The target is a START domain protein from Haloquadratum walsbyi.

Target sequence: MTTNPAFEHTPDGRKIVVGRELSVGRDIAWNLLRNTQQWTEWGPSVRAVECNQQFIDIDTTGRVQTVGGLWLPFEITSCLSYRWHWRVMKLPATGHRVDQPSTGSPREGCRVIFELPILAAWYIPVCSRALDRIESILL

Starting minibinder: QEIDEEFERYISKFMELMSAGNDDSPEFMKLRVMLAKHALDQITDKKAYKILPIIFSIFFGFLDNGEVWEYLLKEFAKNN

The predicted pose of the binder on its target:
Amino acid sequence: MTTNPAFEHTPDGRKIVVGRELSVGRDIAWNLLRNTQQWTEWGPSVRAVECNQQFIDIDTTGRVQTVGGLWLPFEITSCLSYRWHWRVMKLPATGHRVDQPSTGSPREGCRVIFELPILAAWYIPVCSRALDRIESILL
Amino acid sequence: QEIDEEFERYISKFMELMSAGNDDSPEFMKLRVMLAKHALDQITDKKAYKILPIIFSIFFGFLDNGEVWEYLLKEFAKNN
């Protein structure tokens, strides 16, 4: 599968977006992204998660373990309308959203998108790999 | 402008390679390391506090690209 990253103006400024059209309902993808117990399945950077809430919401906190074994604190800073953001080590991290599909019904399709700051362009391949895993999980 | 024009040209080239499915060539890897190095340089410049490279640098050390991680670790060790 090919990845087509692009620049996009978002409410939080100009970002690099890495997205994938999927043949699964918008709410199904959204619930996967919010489910902390599944972050290790699709997040290549996440080895383990400690969180008292299975599904995140605004102000949810916890810790994620890096592949190298380091535990980092996180906080969900926004989580509504199919878009969520977080801080890791008190710094803004990737944005996550699920858009309506380009064609068809959001009950049967969606677009899963990661939002990156411009300086994090080297992280694009990680997002592409995450999208591959998400697609594999949900098919 | 928060990103210089040269850096944006490297990003555009990297994105072209990604779109063409080229994600394992020497050219791709060189650009990726260069982009990571530039991001690290901006992190160590105190003027760039708004960027996410610190989180990505920490996370990236456990990713599937050991070359970028080794470069970042060496730069952090040189730190002063």
């Amino acid at each position: 599968m090919t990845t087509n990253p692009a620049f996009e103006h978002t409410p939080d400024g100009r970002k690099i977006v890495v997205g994938r059209e999927l043949s699964v309902g918008r709410d199904i993808a959204w619930n996967l992204l919010r489910n902390t117990q599944q972050w290790t399945e699709w997040g290549p950077s996440v080895r383990a998660v400690e969180c008292n809430q299975q599904f995140i919401d605004i102000d949810t906190t916890g810790r994620v373990q890096t592949v190298g074994g380091l535990w980092l604190p996180f906080e969900i800073t926004s989580c509504l309308s199919y878009r969520w953001h977080w801080r890791v080590m008190k710094l803004p991290a990737t944005g996550h959203r699920v858009d309506q599909p380009s064609t068809g019904s959001p009950r049967e399709g969606c677009r899963v998108i990661f939002e990156l700051p411009i300086l994090a362009a080297w992280y694009i391949p990680v997002c592409s790999r995450a999208l591959d895993r998400i697609e594999s999980i949900l098919l | 402008q928060e990103i210089d024009e040269e850096f944006e040209r490297y990003i555009s080239k990297f994105m072209e390679l990604m779109s063409a499915g080229n994600d394992d060539s020497p050219e791709f890897m060189k650009l990726r390391v260069m982009l990571a190095k530039h991001a690290l340089d901006q992190i160590t410049d105190k003027k760039a506090y708004k960027i996410l490279p610190i989180i990505f640098s920490i996370f990236f050390g456990f990713l599937d690209n050991g070359e970028v991680w080794e470069y970042l670790l060496k730069e952090f060790a040189k730190n002063n």

Every structure here was computed, and every effect on binding was judged from a predicted interface, not measured.

The first design changed the binder from F to L at position 14, S to E at 57 and L to S at 63. The modelled interaction got weaker than in the starting binder, our reference. On helix 1, F14 had rested on target I124 and P125, but the smaller leucine reached only I124. E57 gained hydrogen bonds to target T66 and the G68 backbone, yet the binder shifted and lost its hold on target T3.

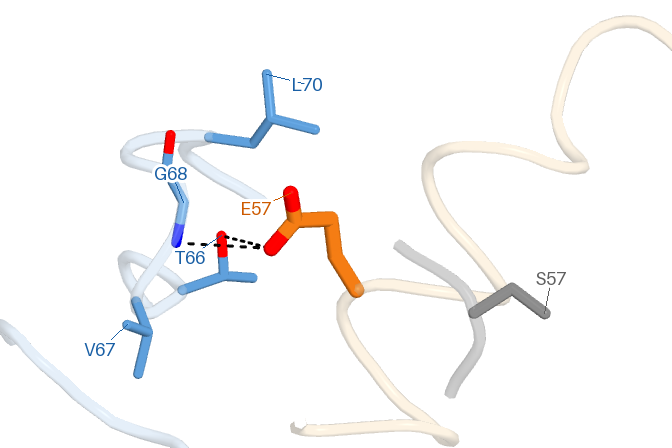
S to E at 57 near target T66, G68 and L70, with the old binder laid onto the new pose; in close-ups, old side chains are gray, new ones orange and target residues blue. Only one of the repeated predictions is pictured each time, with dashes for its possible hydrogen bonds; a bond that most other predictions lack is treated as absent in the text.

Next came R to V at position 32, L to V at 35 and L to M at 52. Here the modelled interaction became far weaker, with no reliable placement of the binder. R32, on helix 2, had lain against target W122 and P125 and hydrogen-bonded to the W122 backbone. Valine has neither that reach nor a side-chain donor, which makes it the likeliest culprit, since the two leucines had only grazed the target.

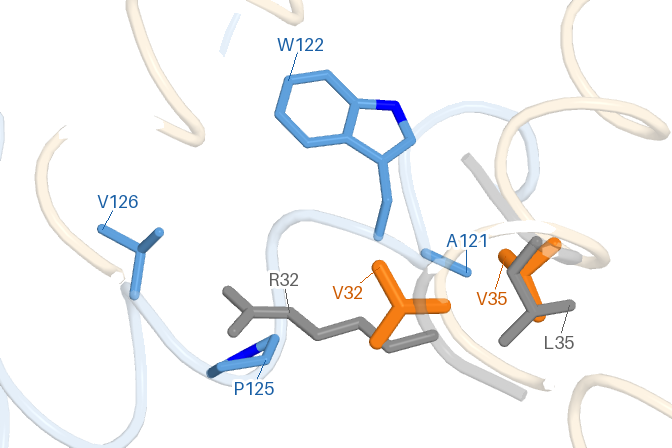
R to V at 32 and L to V at 35, beside target A121, W122 and P125.

With R to L at position 32, I to N at 51 and F to I at 62, the modelled interaction weakened. L32 still met target W122, but without the hydrogen bond or P125. On helix 3, polar N51 gave up isoleucine's contact with target L119, and I62 traded target T66 and G68 for S45 and Y123.

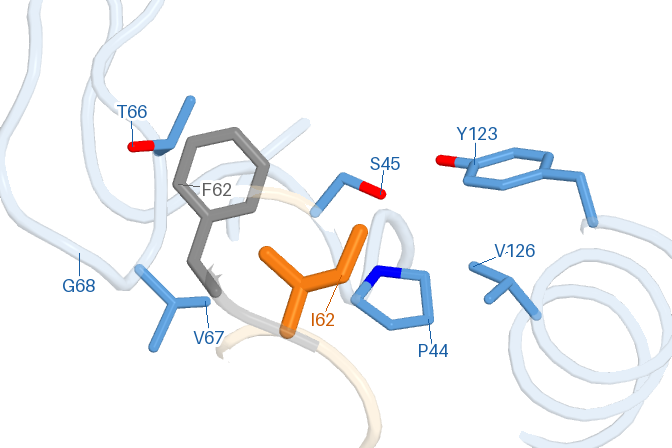
F to I at 62, among target S45, T66, V67, G68 and Y123.

Another design combined F to L at position 14, F to L at 59 and L to H at 63, and its modelled interaction was weaker. Once again L14 missed target P125, and the binder let go of target T3. New contacts, L59 on target W122 and a hydrogen bond from H63 to the target's P44 backbone, apparently could not compensate.

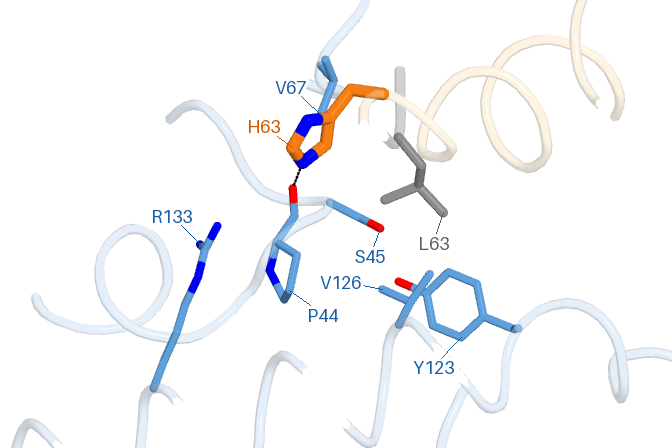
L to H at 63, near target P44, S45 and V67.

Then we had F to K at position 14, M to E at 18 and R to M at 32. The modelled interaction grew much weaker, and the binder's position became uncertain. All three original residues had touched target P125, with F14 and M18 also covering I124. Putting charges against that nonpolar patch was probably costly, and methionine could not supply R32's hydrogen bond.

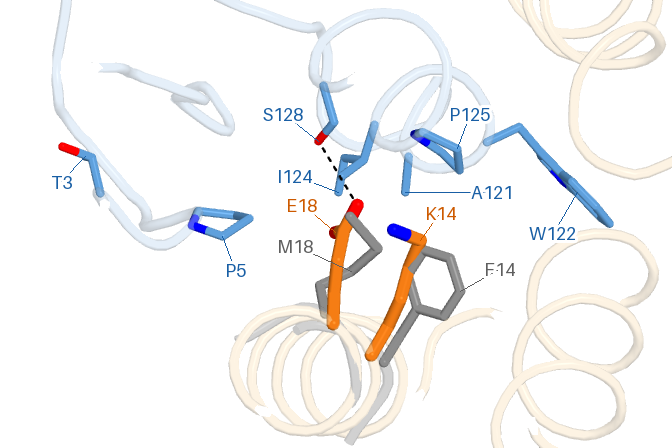
F to K at 14 and M to E at 18, facing target P5, I124 and P125.

The replacements A to Q at position 39, F to L at 59 and F to W at 62 made the modelled interaction far weaker. No trustworthy complex emerged. A39 had sat against target L119, and F62 against T66, V67 and G68. L59 had already appeared in a docked design, so crowding by a larger residue at 39 or 62 was one possible explanation.

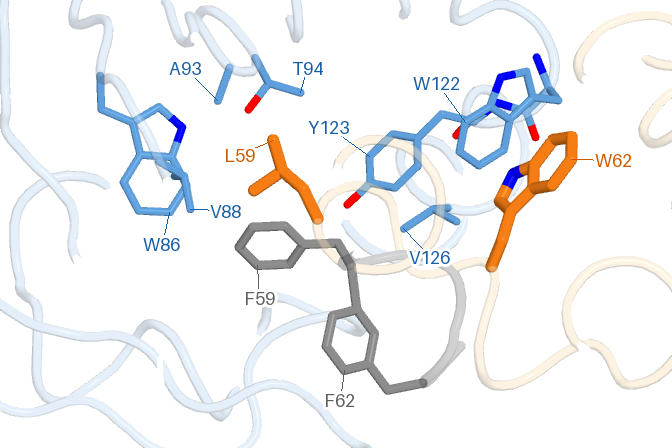
F to W at 62 and F to L at 59, laid onto the reference pose, with target W86, W122, Y123 and V126.

I to G at position 11, M to K at 15 and F to L at 60 followed. The modelled interaction weakened sharply, leaving no dependable binding mode. I11 had contacted the target's F7 and A121, and M15 its P5, A6 and F7. Glycine removes a side chain and destabilizes helices, while lysine brings charge to a greasy surface, so either could have done the damage.

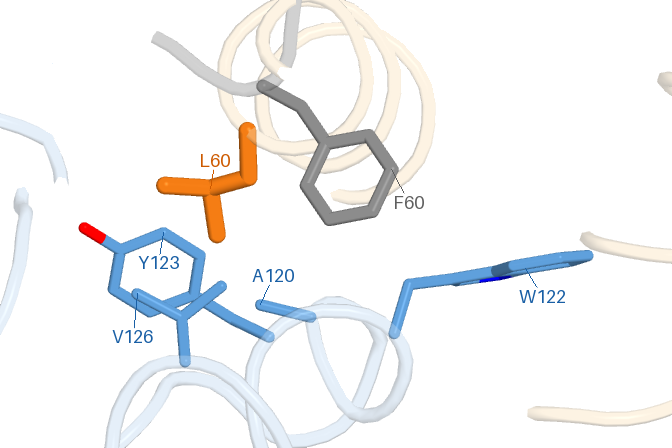
F to L at 60, near target W122, Y123 and V126.

For E to N at position 8, I to L at 55 and F to I at 62, the result was a weaker modelled interaction. Neutral asparagine lost E8's salt bridge to target R14. The binder shifted, and although L55 settled on target L91, I62 left the T66 to G68 stretch for target Y123.

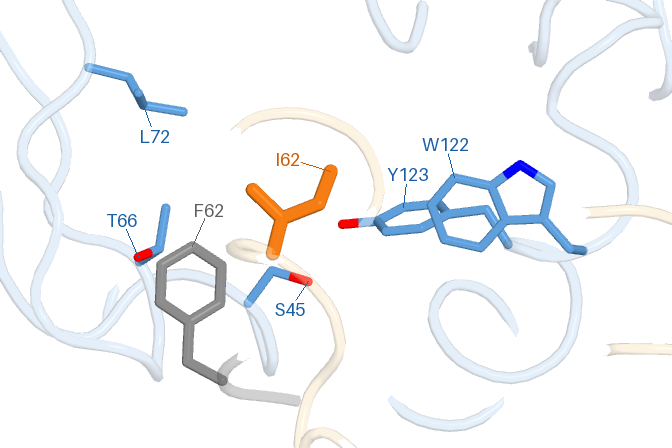
F to I at 62 with target S45, T66 and Y123, the old binder laid onto the new pose.

Now consider I to M at position 11, S to D at 19 and F to L at 56. The modelled interaction was much weaker, and the docking was in doubt. Flexible methionine may have fitted the target's F7 and A121 less snugly, and aspartate may have disturbed S19's hydrogen bonds with target T3 and N4. F56 had made no consistent target contact.

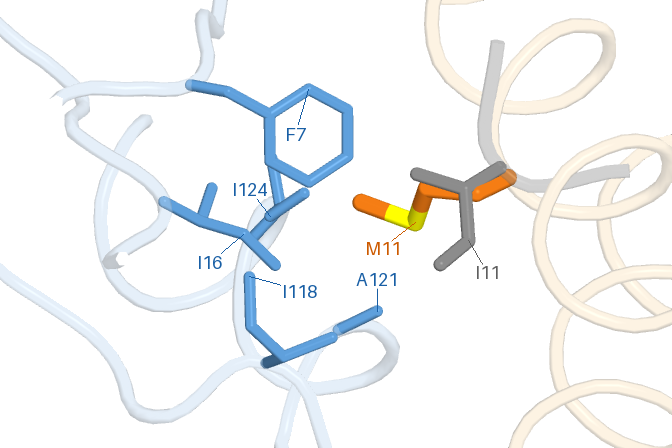
I to M at 11, among target F7, I16, I118 and A121.

The next design carried A to Q at position 39, Y to K at 49 and I to V at 55. The modelled interaction got stronger, and this became the reference. Where alanine had met only target L119, Q39 added A120 and a hydrogen bond to W122. Glutamine thus had room here, pointing suspicion for the earlier collapse toward W62. As the binder shifted, V55 came against target L72 and F59 against T66 and V67. Position 49 stayed off the interface, and no replacement could be credited alone.

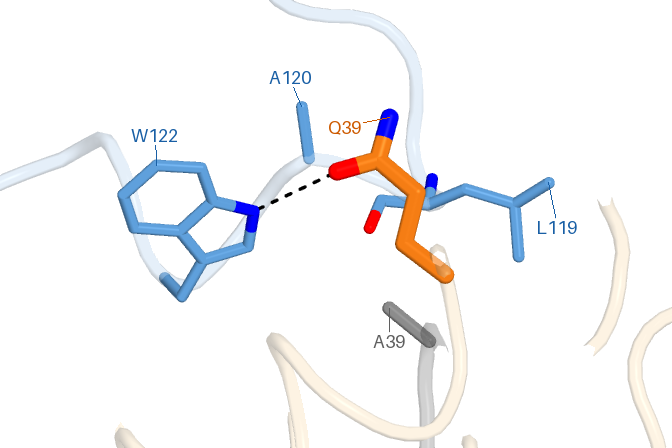
A to Q at 39, beside target L119, A120 and W122.

On that background came Y to K at position 10, S to I at 12 and I to Q at 58. These strengthened the modelled interaction and were carried forward into a new reference. Serine had only brushed the target's F7, whereas I12 lay against the ring. Isoleucine at 58 had rested on target V67 and G68, and Q58 hydrogen-bonded to T66 and the G68 backbone, suggesting that an amide suits this loop's polar groups. Neither residue at 10 held a target contact.

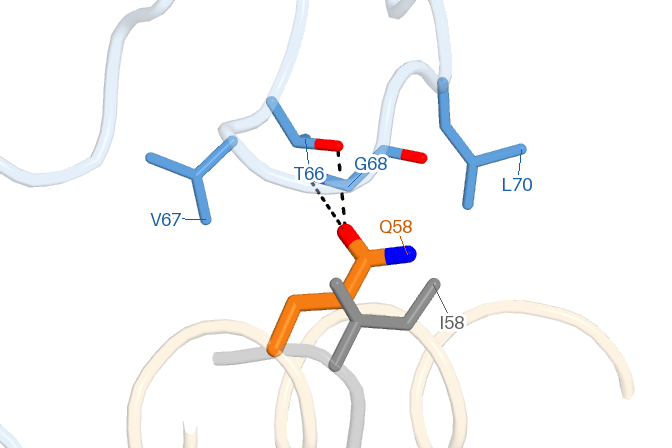
I to Q at 58, alongside target T66, V67 and G68.

With F to Y at position 14, M to F at 18 and K to E at 47, the modelled interaction stayed about the same, so the reference stood. Y14 lost target P125 but hydrogen-bonded to the W122 backbone, while F18 kept target P5, I124 and P125 covered. E47 reached target M89, and Q58 lost its bond to T66. Gains and losses seemed to cancel.

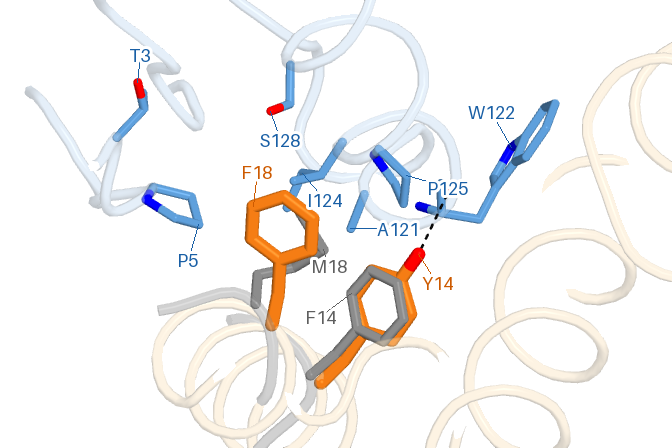
F to Y at 14 and M to F at 18, with target P5, W122, I124 and P125.

A to T at position 48, F to Q at 56 and F to I at 59 left the modelled interaction essentially unchanged, and were not kept. T48 picked up target L91. Q56 touched target W122 as phenylalanine now did, and I59 retained S45, W122 and Y123 but not T66. Neither ring looked essential.

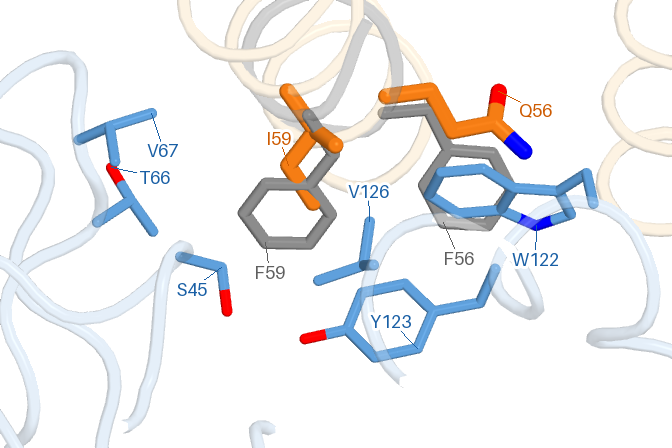
F to Q at 56 and F to I at 59, near target S45, W122 and Y123.

Then came I to M at position 3, L to E at 35 and Q to Y at 39. A far weaker modelled interaction resulted, with no convincing arrangement of the chains. I3 had touched target I118. Glutamate put a charge close to the target's nonpolar L119, A121 and W122, and tyrosine may have been too bulky to reproduce Q39's hydrogen bond.

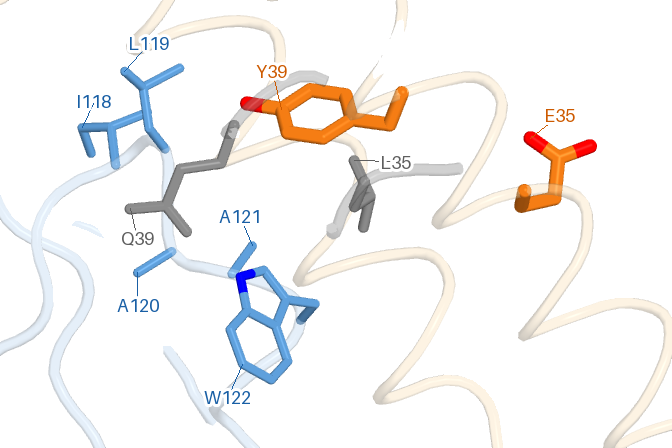
L to E at 35 and Q to Y at 39, laid onto the reference pose beside target I118 to W122.

After E to Y at position 8, S to L at 19 and F to I at 56, the modelled interaction got weaker. Y8 lay on the target's F7 and I118 but gave up the salt bridge to R14. L19 moved onto target N4 and P5 while M18 lost P5, and I56 kept target W122. Extra nonpolar contact seemed a poor trade for the charge pair.

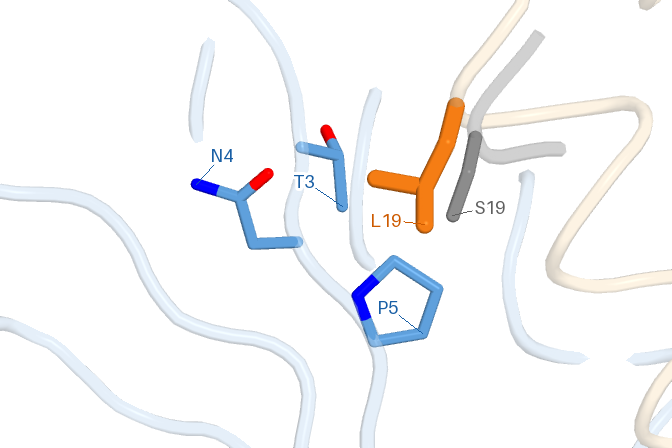
S to L at 19, next to target T3, N4 and P5.

A to D at position 36, V to L at 55 and Q to M at 58 weakened the modelled interaction greatly, and the binder could not be placed with confidence. A36 had sat directly on target W122, an awkward spot for a carboxylate. Methionine could not make Q58's hydrogen bonds, and leucine added bulk by target L72. Still, earlier designs had docked with nonpolar I58 or with L55, making aspartate the main suspect.

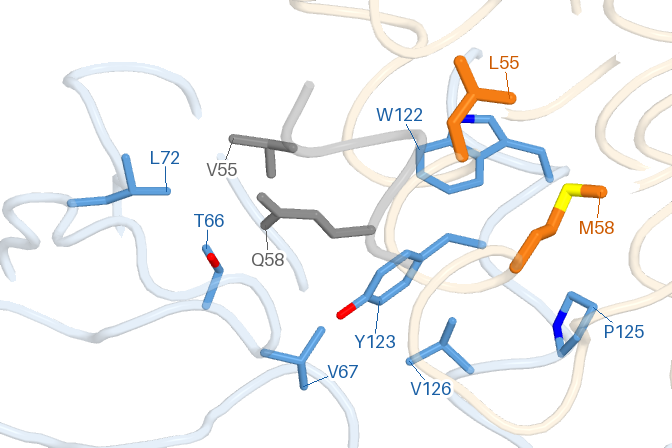
V to L at 55 and Q to M at 58, laid onto the reference pose near target T66, V67 and L72.

The best design overall therefore carried K10, I12, Q39, K49, V55 and Q58. Its modelled interaction was far stronger than at the start, with a confidently predicted interface.

Final minibinder: QEIDEEFERKIIKFMELMSAGNDDSPEFMKLRVMLAKHQLDQITDKKAKKILPIVFSQFFGFLDNGEVWEYLLKEFAKNN

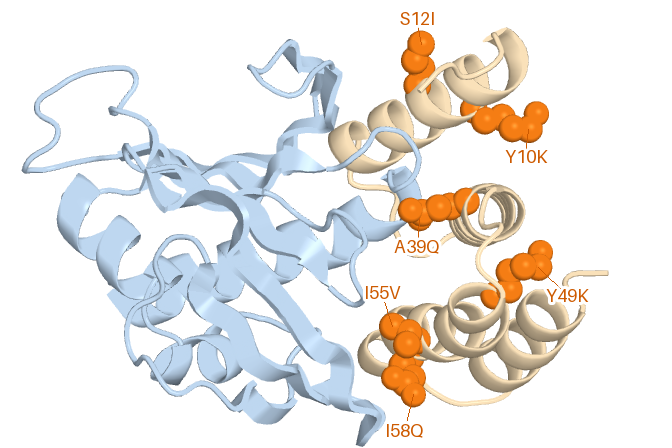
The final complex, with the target pale blue, the binder pale orange and the replaced side chains as orange spheres.

So what did this target want? Replacements always came in groups, so these lessons are inferences. The predictions favored a nonpolar face on binder helix 1, with I11, I12 and M15 around the target's F7, and an aromatic at 14 and a large hydrophobe at 18 over target I124 and P125. They favored surrounding target W122 with the binder's R32, a small A36 and hydrogen-bonding Q39. They also favored an acid at 8 for target R14, a compact V55 on target L72, an amide at 58 for target T66 and G68, and phenylalanine at 62, while 56 and 59 allowed some variation.

What the predictions argued against was charge at binder positions 14, 15, 18, 35 or 36, shrinking 11 or 14, large rings at 39 or tryptophan at 62, and giving up the polar contacts of E8 and R32 for nonpolar ones.